User: What is the target?

Model: It is the bacterial ferric uptake regulation protein, which controls genes for iron uptake. The site spans a helical surface and neighbouring strands and loops.

User: The target sequence is: MKDYEVIFREFLKEKNLKLTKPRKIILEEVFKNHEHFNVDSLYDQIRKKHKDVSRATIYRTMPLLIESGLLKQSLRCQSKDHYEHVHGSSSHLHFLCVKCGKIFEAQNQDIEDKIRKLAEAIDFNIKEFNIGAKGICKDCQQKTIDI

The starting design, an 83-residue minibinder, is: SRRRRRRRRRRLRRRARAASSNDDDDYDYDDDDEDEDLFDALMAILQAAGAENPYSFLYYGFYYLNNGYTMEEILSLFRSLLA

Predicted structure:
Amino acid sequence: MKDYEVIFREFLKEKNLKLTKPRKIILEEVFKNHEHFNVDSLYDQIRKKHKDVSRATIYRTMPLLIESGLLKQSLRCQSKDHYEHVHGSSSHLHFLCVKCGKIFEAQNQDIEDKIRKLAEAIDFNIKEFNIGAKGICKDCQQKTIDI
Amino acid sequence: SRRRRRRRRRRLRRRARAASSNDDDDYDYDDDDEDEDLFDALMAILQAAGAENPYSFLYYGFYYLNNGYTMEEILSLFRSLLA
Repeated sequence: MKDYEVIFREFLKEKNLKLTKPRKIILEEVFKNHEHFNVDSLYDQIRKKHKDVSRATIYRTMPLLIESGLLKQSLRCQSKDHYEHVHGSSSHLHFLCVKCGKIFEAQNQDIEDKIRKLAEAIDFNIKEFNIGAKGICKDCQQKTIDI
Repeated sequence: SRRRRRRRRRRLRRRARAASSNDDDDYDYDDDDEDEDLFDALMAILQAAGAENPYSFLYYGFYYLNNGYTMEEILSLFRSLLA
């Protein structure tokens, strides 16, 4: 059993979910890719061999892969959700554009350190944290969109 | 629709075949039918909340579902987020 399959199976078990055949197919296809991808490109690849895996299952599986630490969202593509493998570094700051739905990731050690110090002050053991903000991205600010 | 009915029939046959398998102890196909229904419900919720591109918010919709939120709670959340 491959290391990423062990990680994902244990994560799903904690959520009372199973590594179903469609989820295993998606997992394997994700880890064949060495570059970023989006749901549409992943679905096109999967359909070549597995016509019984739905787009809906792919959309549901993506948050599970992100939460398990196996993937992160990429902000490098402008038009669609994109994902890439995690390689020992993670972004803890996420900015959602409420107009286009794009997610922008950032990392800042000073912010991370301050959050950890606040947790230590109340004897809280952080296992994971994420900070989100909503707003309007540069591209959407530059568009003159009147309703 | 004829296409949607054919897809549903195919999924039902896969579920019946998997359930009758005496060697299939790790795999289950019935999540795919549920995911299709959840997808349709989330799309309806995102459209009702005013999402300009509902596909851009499906990640968060399924994130909240996977973390125990009800569809009613998700609708309320997206109405607040997209207002």

How should I read the outcomes?

Model: Every structure, and every gain, loss or tie in binding, is computed rather than measured. Each trial is compared with the best design so far.

User: What do D35T and L42M do to the binder?

Model: Together they are predicted to improve binding, and both are carried forward. In helix 2, D35 forms a salt bridge with target R60 and a hydrogen bond with target T57. T35 instead hydrogen-bonds to that arginine, still touching target A56. Position 42 makes no lasting contact either way. The pose shifts, and neither replacement can be credited alone.

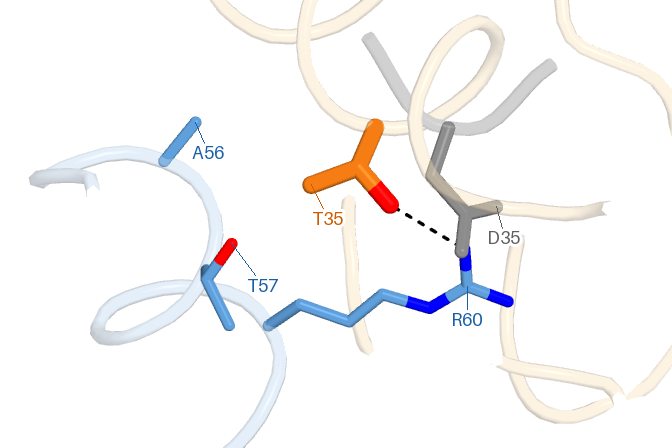
D35T beside target A56, T57 and R60, with the old side chain gray, the new one orange and target residues blue. Throughout, dashed lines are the polar contacts of just the one model drawn; the text counts only contacts that most of the models share.

User: What about D28A?

Model: Predicted binding is unchanged, so D28 stays. This loop residue only grazes target T20, and alanine only grazes target K21, so there is probably little to lose.

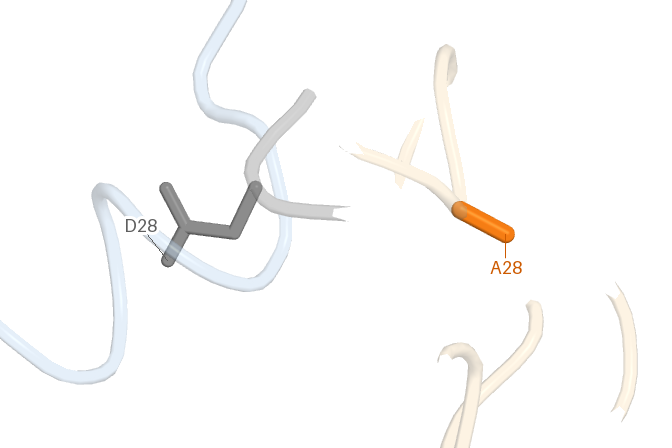
D28A, with no target residue near enough to draw.

User: And F39M with Y63L?

Model: The pair is expected to bind about as well and is not kept. Methionine lies against target R55, A56 and Y59, as phenylalanine does. In helix 3, leucine takes over the tyrosine's contacts with target P63 and E67. Nonpolar bulk may matter more here than an aromatic ring.

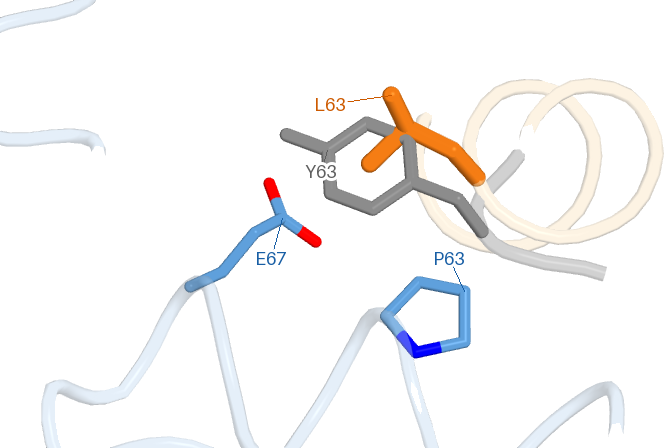
Y63L beside target P63 and E67.

User: How do T35D, E36D and S56Y fare?

Model: This variant is a poorer predicted binder. D35 restores the salt bridge to target R60, D36 keeps the hydrogen bond to target S54, and position 56, previously without steady contact, reaches target C77. Binder L65 loses its contact with target R60. The cause is unclear, but a restored salt bridge does not guarantee a gain.

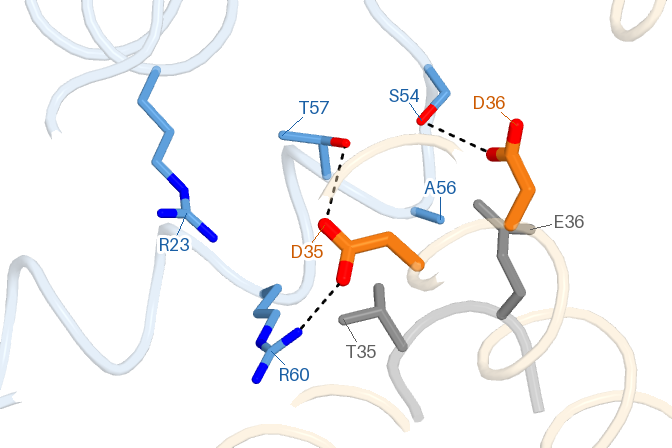
T35D and E36D with target R23, S54, A56, T57 and R60.

User: What happens with F62L and Y64V?

Model: Predicted binding is greatly reduced, and no reliable pose emerges. In helix 3, F62 rests against target Y59 and R60, while Y64 only brushes target I103. Losing the better-seated ring is the likelier cause, though the replacements are not separated.

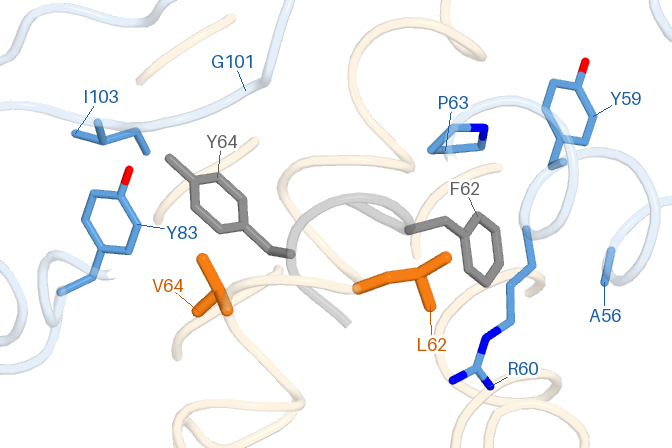
F62L and Y64V overlaid on the earlier pose, near target residues including Y59, R60 and I103.

User: And F62K with N66Y?

Model: This is expected to be a much weaker binder, with no dependable pose. Lysine puts a positive charge where F62 meets target R60. Tyrosine replaces the small amide of N66, which hydrogen-bonds to that arginine's side chain and backbone. Either could be costly.

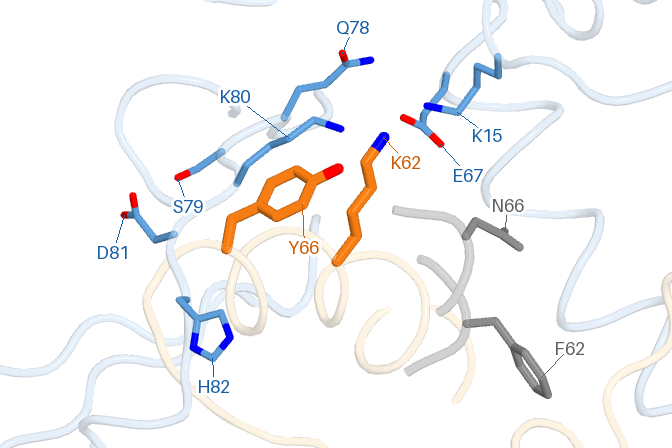
F62K and N66Y overlaid on the earlier pose, with target residues including K15 and E67.

User: What does Y64F do alone?

Model: It leaves predicted binding much the same, and Y64 stays. The faint contact with target I103 disappears, suggesting that the hydroxyl contributes little in this design.

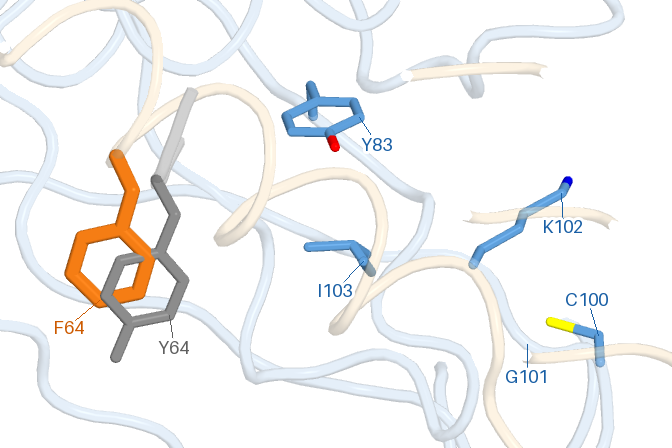
Y64F near target Y83 and C100 to I103.

User: How about F62I, Y63D and L81F?

Model: They are predicted to impair binding severely, leaving the binder's placement uncertain. Helix 3 loses the rings that meet target Y59, R60 and P63, and D63 could repel target E67. In helix 4, a larger side chain replaces the leucine against target L96 and I103. Their shares cannot be separated.

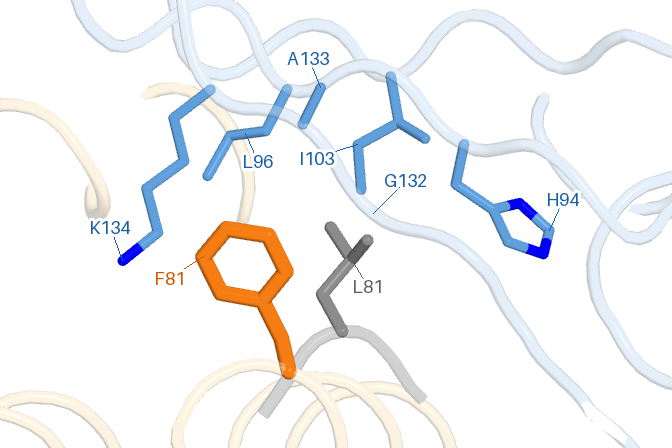
L81F overlaid on the earlier pose, near target residues including L96, I103 and K134.

User: What of D25H with F39E?

Model: The result is a far poorer predicted binder, without a trustworthy pose. Loop residue D25 hardly reaches target K18, whereas F39 covers target R55, A56 and Y59. Since methionine is tolerated at 39, a charge on this packing surface is the more plausible problem.

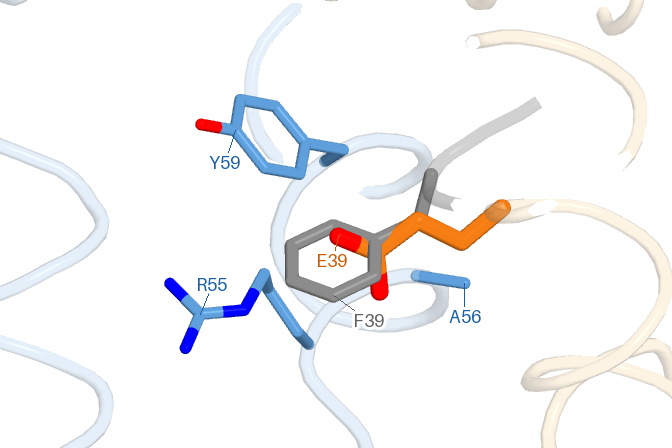
F39E beside target R55, A56 and Y59.

User: And E36D by itself?

Model: Predicted binding holds level, and E36 remains. Both acids hydrogen-bond to target S54. The earlier loss with T35D and S56Y therefore probably involves those replacements.

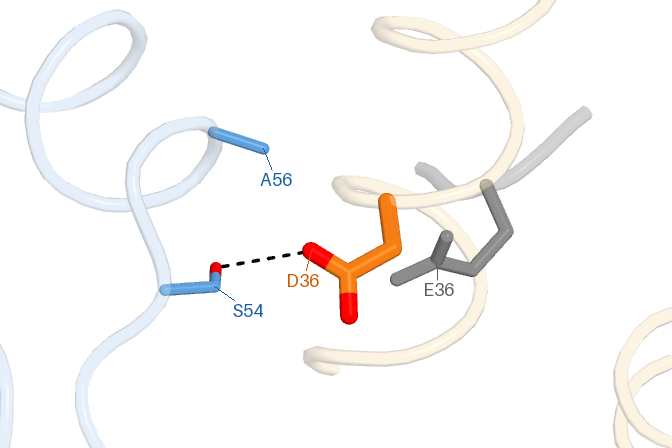
E36D beside target S54 and A56.

User: What does E73K do?

Model: It gives a better predicted binder and is carried forward. Neither side chain at this helix 4 position touches the target steadily. The charge reverses and the pose shifts, but contacts do not explain the gain.

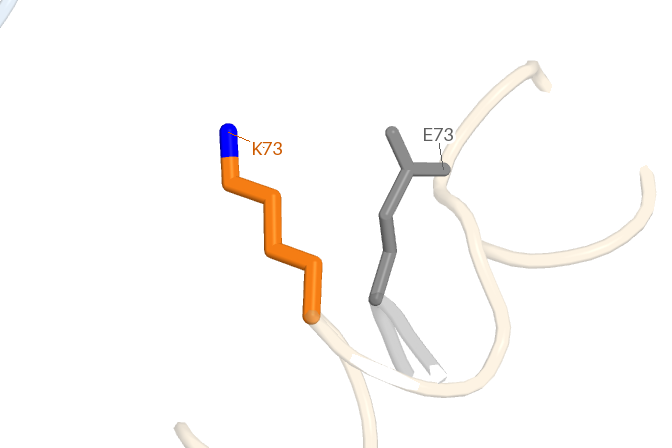
E73K, with no target residue close enough to show.

User: How do E36A and L81D compare?

Model: Predicted binding is reduced. A36 cannot hydrogen-bond to target S54. D81 gains a salt bridge with target K134 but gives up leucine's packing on target L96 and G132. The ion pair may be poor compensation for that nonpolar contact, though either replacement could contribute.

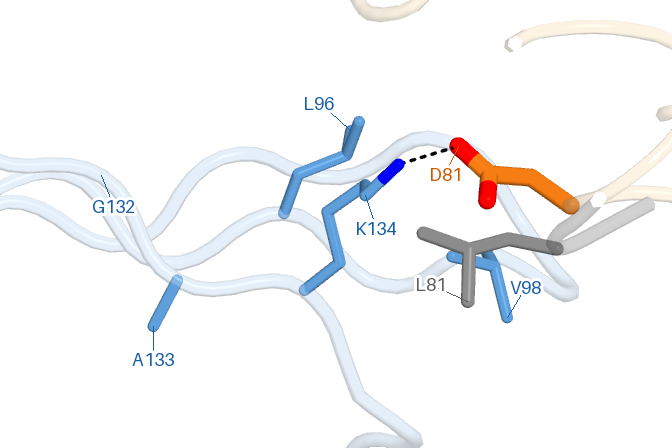
L81D among target L96, V98, G132, A133 and K134.

User: What about Y60Q with N66Q?

Model: This pair is expected to make a far weaker binder. Position 60, in helix 3, moves from target G101 and K102 to I103. Q66 still touches target L64 but loses the hydrogen bonds to target R60, perhaps because it is too long. Binder N67 also loses its bond to target K15.

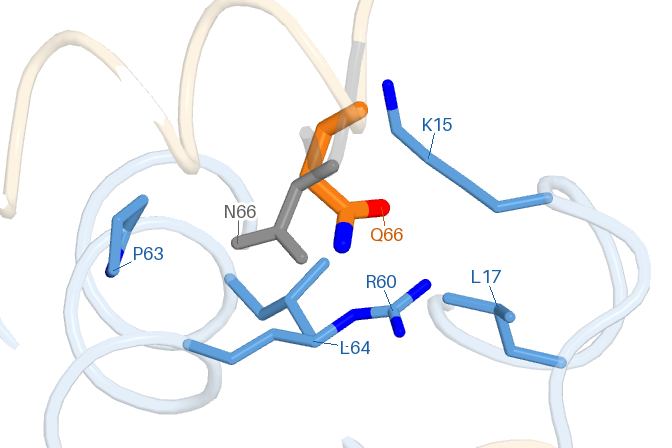
N66Q with target K15, L17, R60, P63 and L64.

User: And N67Y?

Model: It is predicted to impair binding. At the end of helix 3, asparagine hydrogen-bonds to target K15 and E67. Tyrosine lies against target E67 and bonds to target E128 instead. The small amide seems better suited to linking the original charged pair.

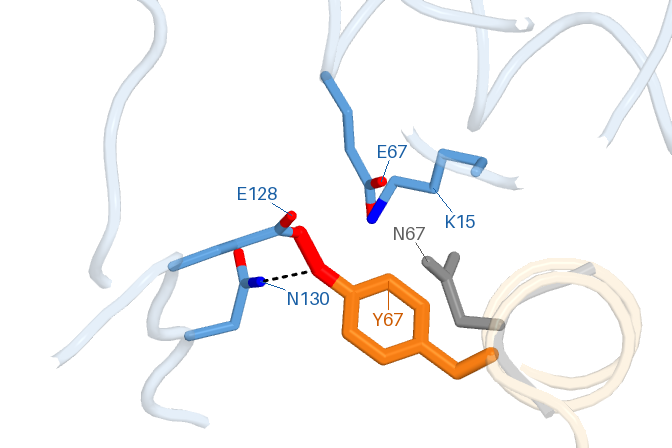
N67Y with target K15, E67, E128 and N130.

User: What follows from L58A, Y63F and L82F?

Model: They yield a poorer predicted binder. In helix 3, A58 no longer reaches target Y59, and F63 keeps target P63 and E67 but loses a hydrogen bond to target H85. Position 82 touches target L96 either way. Leucine at 63 also lacks a hydroxyl and is tolerated, so the trimming of L58 may matter more.

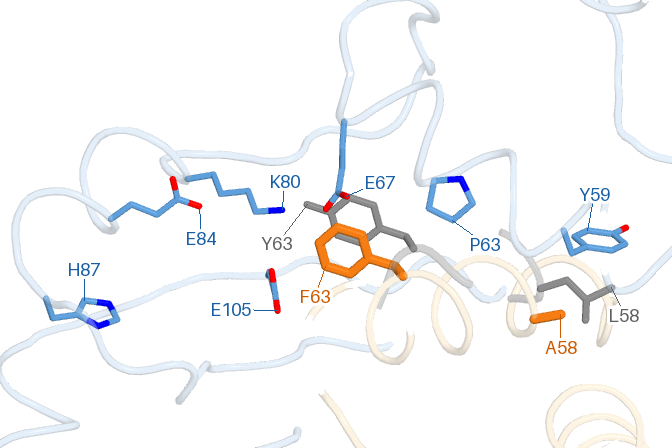
Y63F and L58A with target residues including Y59, P63 and E67.

User: And N66D, L77F and S80A?

Model: Predicted binding is about the same, so none is kept. D66 exchanges hydrogen bonds for a salt bridge with target R60, plausibly helped by matching asparagine's length. In helix 4, F77 newly meets target H94 and I103, and A80's backbone bonds to target K134, without net benefit.

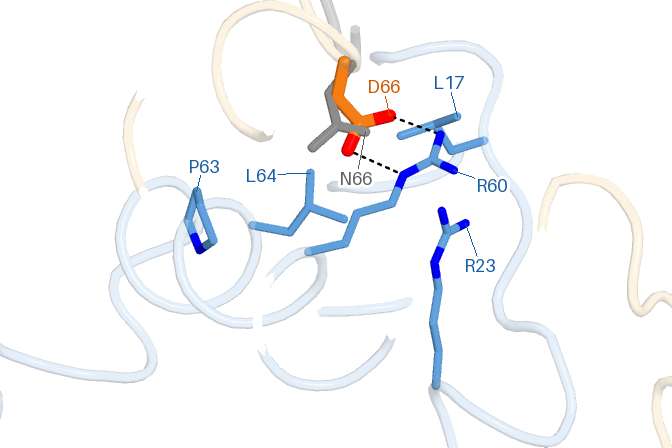
N66D with target L17, R23, R60, P63 and L64.

User: What do D31E, D32E and Y60Q do together?

Model: Predicted binding is improved, and all three are carried forward. In helix 2, E31 keeps the salt bridge to target R23, while the one to target R60 becomes simple packing. The longer E32 hydrogen-bonds to target T57, where D32 has no steady contact. Q60 leaves target G101 and K102 and bonds to the backbone of target I103. No replacement is isolated, but this points to N66Q as the likelier source of the earlier loss with Y60Q.

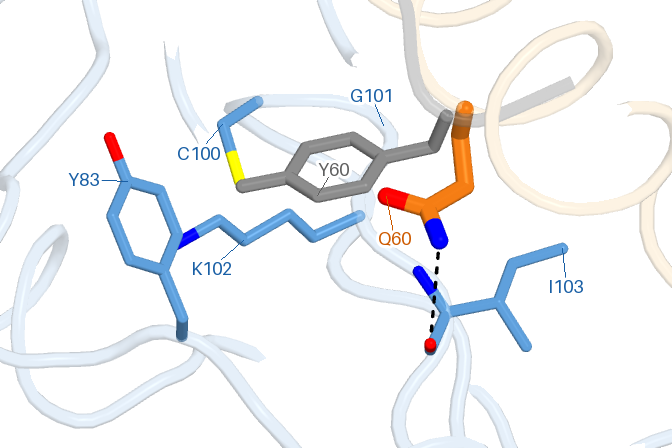
Y60Q near target Y83 and C100 to I103.

User: How about L12E with Y63R?

Model: Predicted binding is essentially unchanged, and neither is kept. Position 12, in helix 1, has no steady contact either way. R63 preserves packing on target P63 and E67 and adds a salt bridge to the latter. Lost contacts from binder Y64 and Y69 may offset that.

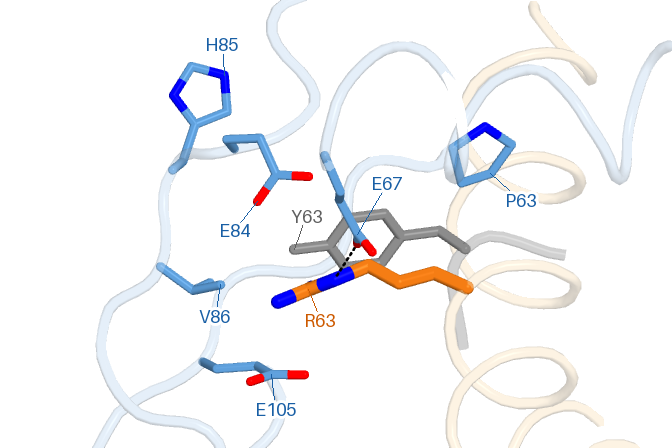
Y63R with target residues including P63 and E67.

User: Which design is best overall?

Model: The one carrying D31E, D32E, D35T, L42M, Y60Q and E73K is a far better predicted binder than the start, with a confidently modelled interface.

Its sequence is: SRRRRRRRRRRLRRRARAASSNDDDDYDYDEEDETEDLFDAMMAILQAAGAENPYSFLYQGFYYLNNGYTMEKILSLFRSLLA

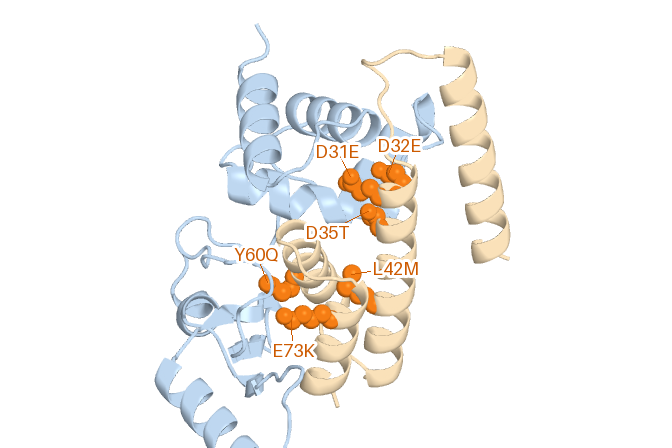
The final complex, target pale blue and binder pale orange, with side chains that differ from the start as orange spheres.

User: What does this target want from a binder?

Model: The predictions favor nonpolar packing around target Y59, from binder F39, L58 and F62, with methionine tolerated at 39. Every variant lacking F62 loses its pose, though each has other replacements. Binder position 63 accepts tyrosine, leucine or arginine against target P63, and L81 suits target L96.

Around this, they favor polar groups of suitable reach: binder T35 and N66 (or aspartate) at target R60, N67 at target K15, E31 and E32 at target R23 and T57, and Q60 at the backbone of target I103. Binder K73 is favored for unclear reasons.

They argue against acids at binder positions 39, 63 and 81, shrinking L58, and enlarging N66 or N67, although only N67Y is tested alone.